# Fitting a minibinder to a PilT domain protein

How do you cover an oily patch of protein without stranding the polar groups around it? That was the problem on this PilT domain-containing protein from Gammaproteobacteria, where a helical surface of methionine, proline, branched and aromatic side chains lay beside a loop rich in polar and charged groups. A partner had to offer both a matching shape and matching chemistry.

Target sequence: MYLLDTNVISELRKSGTNRLDQNVRRWAESVSAEHLYLSVITMAELEMGVLSLERRDPQQAMPLRIWLNQVVKTHFQGRILDITQNVASHYAQINVPNRVAVMDGLIAATAMANNLVVVTRNTADFPTVRAINPFEFE

Starting minibinder, 76 residues: SMTKEEKKAEAKRQLAELKAELEKAEKEAKAAKKGAKKKAKRLKKKLDAFEELFDILQGFLGGDLDIFFDAFENFN

Folding the sequences together gives this model.
Amino acid sequence: MYLLDTNVISELRKSGTNRLDQNVRRWAESVSAEHLYLSVITMAELEMGVLSLERRDPQQAMPLRIWLNQVVKTHFQGRILDITQNVASHYAQINVPNRVAVMDGLIAATAMANNLVVVTRNTADFPTVRAINPFEFE
Amino acid sequence: SMTKEEKKAEAKRQLAELKAELEKAEKEAKAAKKGAKKKAKRLKKKLDAFEELFDILQGFLGGDLDIFFDAFENFN
């Protein structure tokens, strides 16, 4: 099953428009919504983005705040994964002998702990786990 | 009766008054047009935001359109 990173869930926000990447659309149509998961790390990244935009332009931020609080949180209820002791153990293993970026490492560790495939535009950022790029989906 | 030069001076005075009235009217019309453009720009930003929300709710993750109506009530 799949753990979506920030760039993929942000792209799916466009799915009601003709601006959605065609490869991402085909990938999304090929999977069940019940098999999609998010990390609390991804939720934090989305929240930071919304908070930053709210400081600059509250009107432009309004649809994104609603999307995050009411659409994403509702759709993924029960499938937003916490950083548990098991995740922390996998995270430690990923960082020895070579350190990784903290946020990417925690997402990778979440995927390892829960036997998930990371879905991301930047598979090179996730060398320790199975990762697929839906922007390159055939 | 007035001299030719006095009539000319009075006519010029009356023309100057009409010119001043025209300039005032033109200035007021320009200010009203500028205000309408500012309002249109503000409304376009609001429309763009609500169109984005509508599109979000039509997407893969879905959403109840009551969310749109609640937002319209609270943010419009």
């Amino acid at each position: 099953m799949y753990l979506l990173d920030t760039n993929v869930i942000s792209e799916l926000r466009k799915s009601g428009t003709n601006r959605l990447d065609q490869n991402v659309r085909r990938w999304a149509e090929s999977v069940s919504a019940e098999h999609l998961y998010l990390s609390v790390i991804t939720m934090a990244e989305l929240e930071m983005g919304v908070l930053s935009l709210e400081r600059r332009d509250p009107q432009q931020a309004m649809p994104l705040r609603i999307w995050l609080n009411q659409v994403v949180k509702t759709h993924f209820q029960g499938r937003i994964l916490d950083i548990t002791q098991n995740v922390a153990s996998h995270y430690a293993q990923i960082n020895v002998p070579n350190r990784v970026a903290v946020m990417d490492g925690l997402i990778a560790a979440t995927a390892m702990a829960n036997n998930l495939v990371v879905v991301t535009r930047n598979t090179a950022d996730f060398p320790t786990v199975r990762a697929i790029n839906p922007f390159e989906f055939e | 009766s007035m001299t030719k030069e006095e009539k000319k001076a009075e006519a010029k005075r009356q023309l100057a008054e009409l010119k001043a009235e025209l300039e005032k009217a033109e200035k007021e019309a320009k200010a009203a047009k500028k205000g309408a453009k500012k309002k249109a720009k503000r409304l376009k930003k609001k429309l763009d935001a609500f169109e984005e929300l509508f599109d979000i709710l039509q997407g893969f993750l879905g959403g109840d359109l009551d969310i749109f109506f609640d937002a319209f009530e609270n943010f419009n």

The binder's second helix laid A49, F50, E52, L53 and I56 along the target, mainly around M62, P63, I66 and W67, while binder K45 formed a salt bridge with target D57. The following binder loop presented F60 and L61. Every structure and effect described here came from computation, and none was confirmed by experiment. Each mutant was made from the running best and compared with it, beginning with the starting design.

## Q58R

Q58R was predicted to weaken binding. Binder Q58, in the second helix, had only grazed target G16. With arginine there, the complex could not be modelled reliably, so there were no new contacts to inspect. A longer, positive side chain may have been unwelcome near a stretch of target that already carried R13 and R19. The starting design stayed.

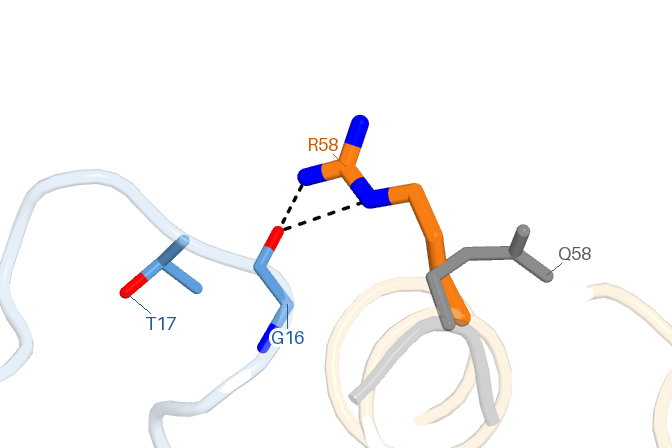
Q58R near target G16 and T17, with the old side chain in gray, the new one in orange and target residues in blue. Only one of the repeated predictions is pictured each time, with dashes for its possible hydrogen bonds; the text follows the consensus of the predictions, so the two can differ.

## A71S

A71S was predicted to weaken binding and was dropped. The alanine, in the binder's third helix, had sat at the edge of target M62 and I66, and the serine version had no dependable placement. Neither target side chain is a good hydrogen-bond partner, so the added hydroxyl may have lost water without compensation. Serine also favors helices less than alanine does.

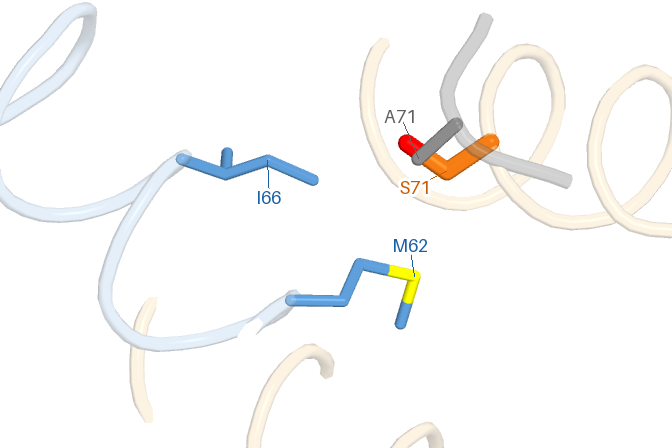
A71S beside target M62 and I66.

## G59H

For G59H, the prediction was weaker binding. Binder G59 lay in the loop after the second helix, brushing target S15 and G16, and histidine left the binding arrangement uncertain. Glycine permits close approaches and backbone angles that other residues resist, and a ring here could have interfered with either. G59 was retained.

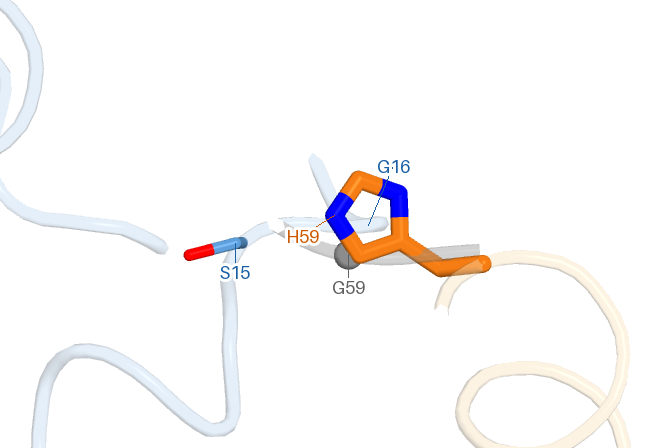
G59H next to target S15 and G16.

## F60Y

Swapping in tyrosine, F60Y, was predicted to weaken binding. In the binder's loop, F60 had hydrogen-bonded to target S15 through its backbone and rested its ring against target A28, A33 and L36. The mutant gave no trustworthy complex and was discarded. Its hydroxyl may have lacked a partner among those nonpolar groups, though no contacts were available to check that.

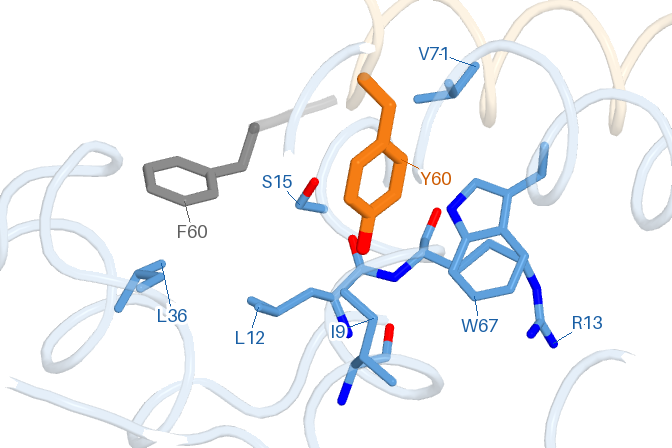
F60Y laid onto the earlier design's pose, among target I9, L12, R13, S15, L36, W67 and V71.

## F60L

F60L left predicted binding about the same. Leucine kept the backbone hydrogen bond to target S15 and leaned on that serine, giving up the contacts with A28, A33 and L36. This suggested that those contacts added little and that an aromatic ring was not essential. With no gain, the starting design remained the running best.

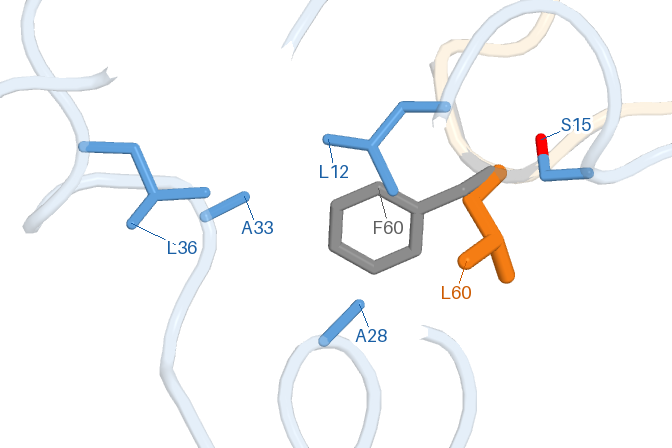
F60L with target L12, S15, A28, A33 and L36.

## K33G

K33G was predicted to strengthen binding. Binder position 33 sat in the loop before the second helix, and neither lysine nor glycine made lasting contact with the target, so contacts did not explain the gain. Glycine may have eased the turn between helices, or removing a positive charge may have helped in this lysine-rich segment. This mutant became the running best.

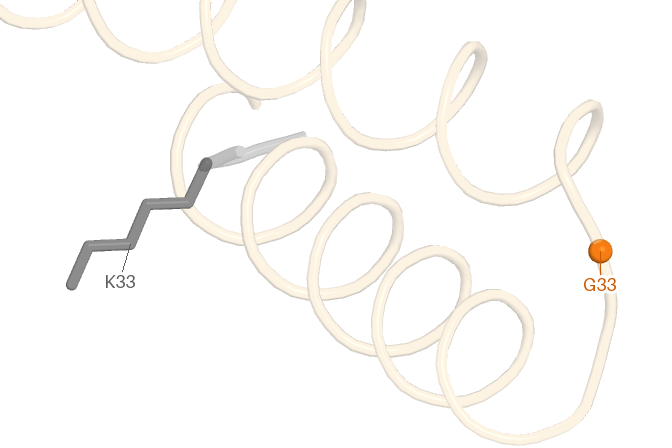
K33G with the old binder laid onto the new pose and no target residue close enough to draw.

## I56W

I56W was predicted to weaken binding. In the second helix, binder I56 had nestled against target R13, P63 and W67. Tryptophan kept these and reached L64, and binder D55 gained a salt bridge with target R19. Meanwhile binder F60 left target S15, L20 and A28, its side-chain neighbors in the running best, for A33 and L36. The bulky indole may have nudged the adjoining loop into a poorer fit. Isoleucine stayed.

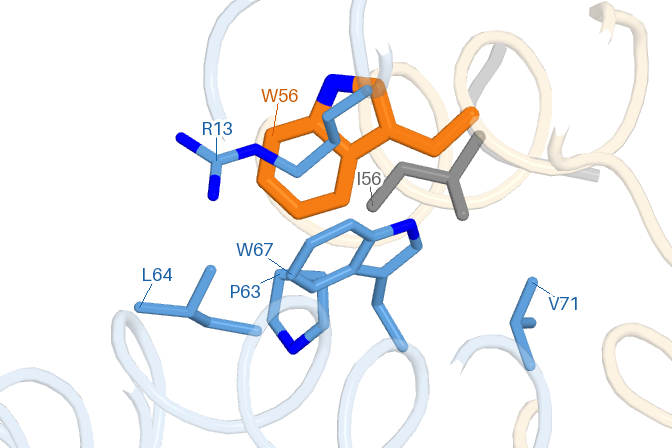
I56W among target R13, P63, L64, W67 and V71.

## A32G+F60W

Together, A32G+F60W were predicted to strengthen binding. Binder loop position 32 stayed clear of the target before and after. At position 60, tryptophan traded the S15 backbone hydrogen bond and the S15, L20 and A28 contacts for a berth among target I9, L12, R13, W67, V71, H75 and F76, with a hydrogen bond to the L12 backbone. Binder A49 lost target P63, and binder L61 lost target F76.

Both edits were carried into the running best, although this mutant alone could not show which was responsible.

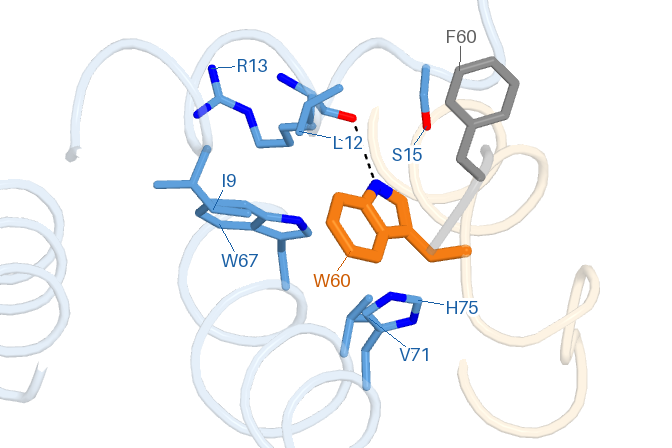
F60W amid target I9, L12, R13, S15, W67, V71 and H75, with the old binder laid onto the new pose.

## W60F

The reversal W60F was predicted to strengthen binding, and it became the running best. Phenylalanine gave up the tryptophan's broad footprint and returned to target S15, restoring the backbone hydrogen bond. Binder A49 regained target P63, and binder L61 regained target F76. Accommodating the indole had apparently cost more than its contacts repaid.

This also separated the previous pair. The binder now differed from the K33G design only by A32G, so that glycine earned the credit for the predicted gain, perhaps through an effect on the loop's shape.

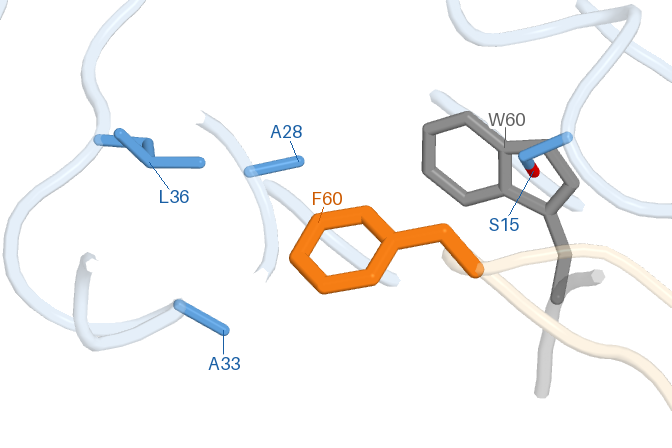
W60F near target S15, A28, A33 and L36, with the old binder laid onto the new pose.

## A49S

A49S made no appreciable difference to predicted binding. Like the alanine in the binder's second helix, serine touched target P63, and it added a hydrogen bond to the backbone of target Q59. Such a bond can merely replace one made with water, which may be why nothing was gained. The edit was not kept.

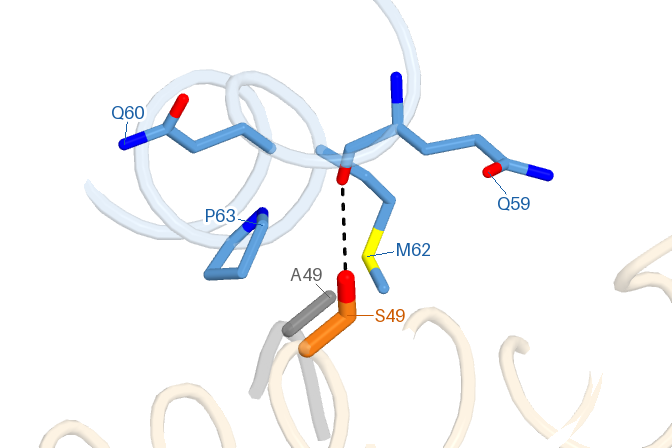
A49S alongside target Q59, Q60, M62 and P63.

## F50K

F50K was predicted to weaken binding severely. Binder F50, in the second helix, had pressed against target M62, and with lysine no convincing complex emerged. Methionine's flexible, sulfur-containing chain sits well on an aromatic face, whereas lysine's charge needs water or a polar partner. The ring may also have supported the binder's own core. F50 stayed.

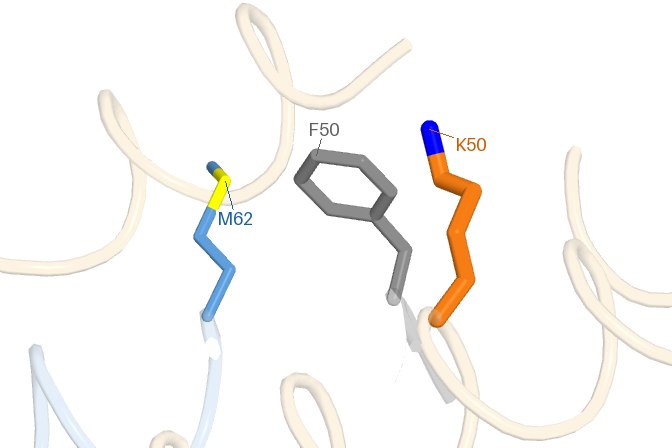
F50K opposite target M62.

## I56W with G32 and G33

On the current running best, I56W was predicted to weaken binding. Tryptophan again added target L64 to isoleucine's R13, P63 and W67. This time binder F60 picked up target A33, while binder L61 gained target L12 and lost V71. On both backgrounds, then, extra bulk at position 56 came with a rearranged loop, a plausible source of the penalty. The edit was set aside.

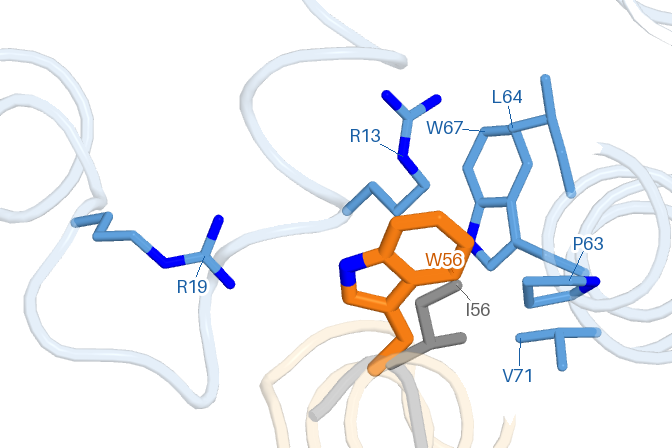
I56W surrounded by target R13, R19, P63, L64, W67 and V71.

## K8E+F60W

The pair K8E+F60W was predicted to weaken binding and was not adopted. Binder position 8, in the first helix, had no persistent target contact with either charge. W60 returned to the site between target I9, W67 and F76 and hydrogen-bonded to the L12 backbone. Binder G59 took over the backbone bond to target S15, but binder L61 lost target H75 and F76. Tryptophan seemed to compete with its neighbor for that surface, although a cost from K8E could not be excluded.

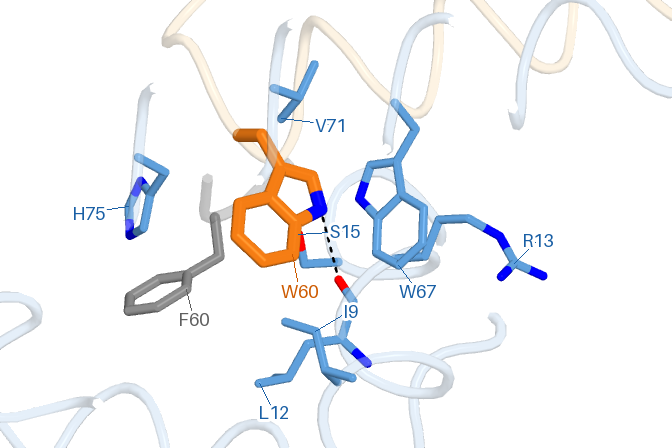
F60W against target I9, L12, R13, S15, W67, V71 and H75.

## Q14K+F60W

Weaker binding was predicted for Q14K+F60W. Binder position 14, in the first helix, engaged the target as neither glutamine nor lysine. W60 left target S15 for much the same site as before, though without W67. Binder G59 bonded to target S15 and binder D55 paired with target R19, while binder L61 exchanged target H75 and F76 for T74. The displaced leucine fitted the earlier pattern, but the edits were not separated. The running best was unchanged.

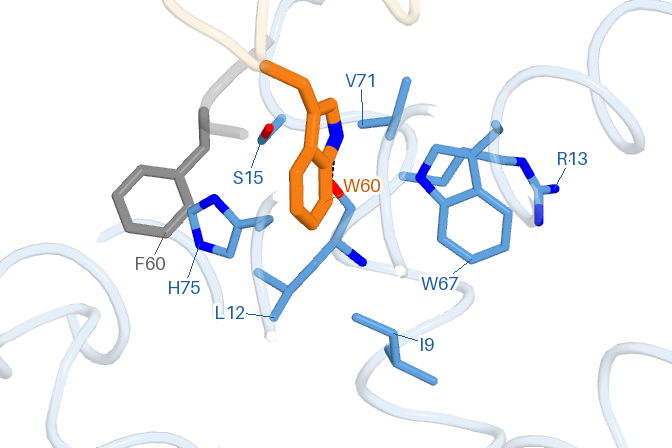
F60W by target I9, L12, R13, S15, W67, V71 and H75, with the old binder laid onto the new pose.

## Q58M+F60W

Q58M+F60W was predicted to weaken binding. Methionine lost the faint contact that binder Q58 had made with target G16. W60 filled its usual site, hydrogen-bonding to both the target L12 backbone and S15, and binder E52 gained a salt bridge with target R13. Even so, binder L61 lost target F76, as it had in every tryptophan-60 mutant. That recurring loss may have mattered, though Q58M could have shared the blame. Neither edit was kept.

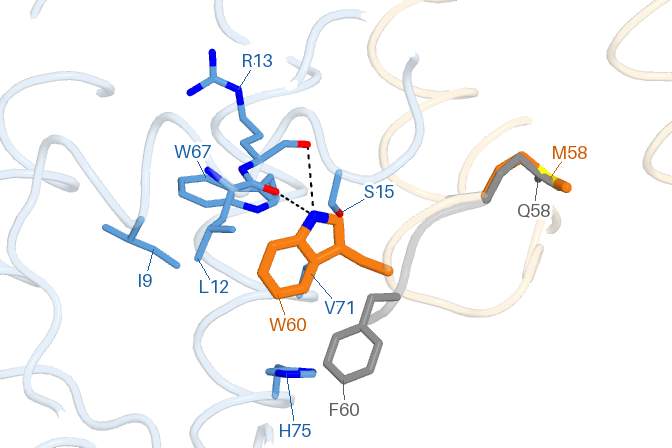
F60W and Q58M near target I9, L12, R13, S15, W67, V71 and H75, with the old binder laid onto the new pose.

## F75L

With F75L, predicted binding was essentially unchanged. Binder F75, near the C-terminus, had lain against target Q59 and M62, whereas leucine only skimmed M62. These peripheral contacts apparently contributed little, and the running best kept its phenylalanine.

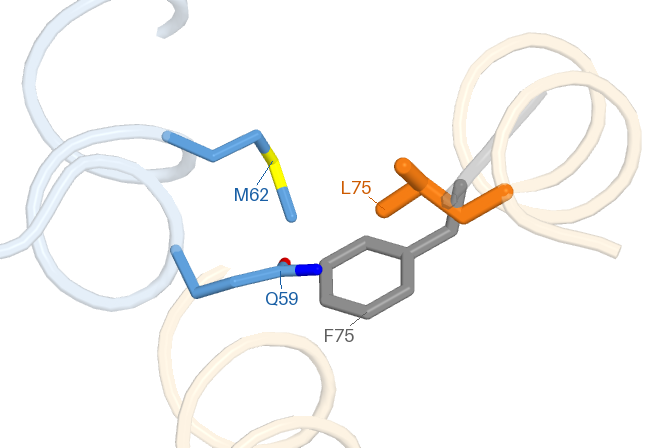
F75L close to target Q59 and M62.

## The final design and what the target wants

The best design overall was the one produced by W60F, which differed from the start only by A32G+K33G. It was predicted to bind far more strongly than the starting design, with a confidently modelled interface.

Final sequence: SMTKEEKKAEAKRQLAELKAELEKAEKEAKAGGKGAKKKAKRLKKKLDAFEELFDILQGFLGGDLDIFFDAFENFN

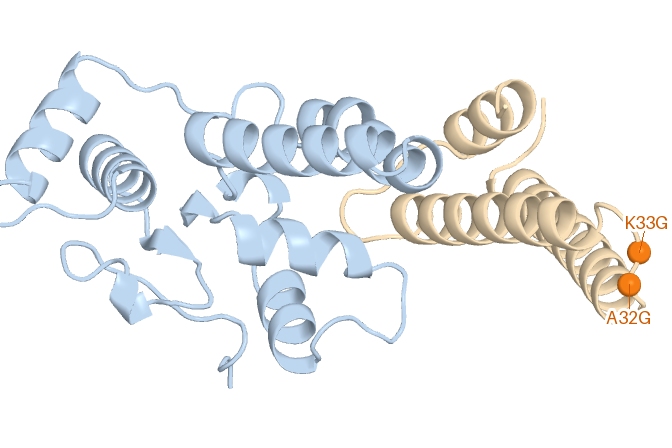
The whole final complex, with the target in pale blue, the binder in pale orange and the positions that differ from the start as orange spheres.

The predictions favored a hydrophobic binder face of closely matched size: F50 on target M62, L53 on P63 and I66, I56 against R13, P63 and W67, and L61 on V71, H75 and F76. Binder position 60 suited phenylalanine or leucine, with its backbone bonded to target S15. Around the rim, binder K45 paired with target D57, and binder E52, D55 and I67 met target P63, T17 and Q70, respectively. Those rim residues, like L53 and L61, were never varied, so their roles rested on modelled contacts alone. Binder position 49 tolerated alanine or serine, and position 75 phenylalanine or leucine.

The predictions argued most strongly against lysine at binder position 50, and also against tryptophan at 56 or 60, tyrosine at 60, arginine at 58, histidine at 59 and serine at 71. Extra contacts were a poor guide when they came with displaced neighbors. What the predictions favored was keeping the compact interface and placing glycines at binder positions 32 and 33, in a loop away from the contact surface.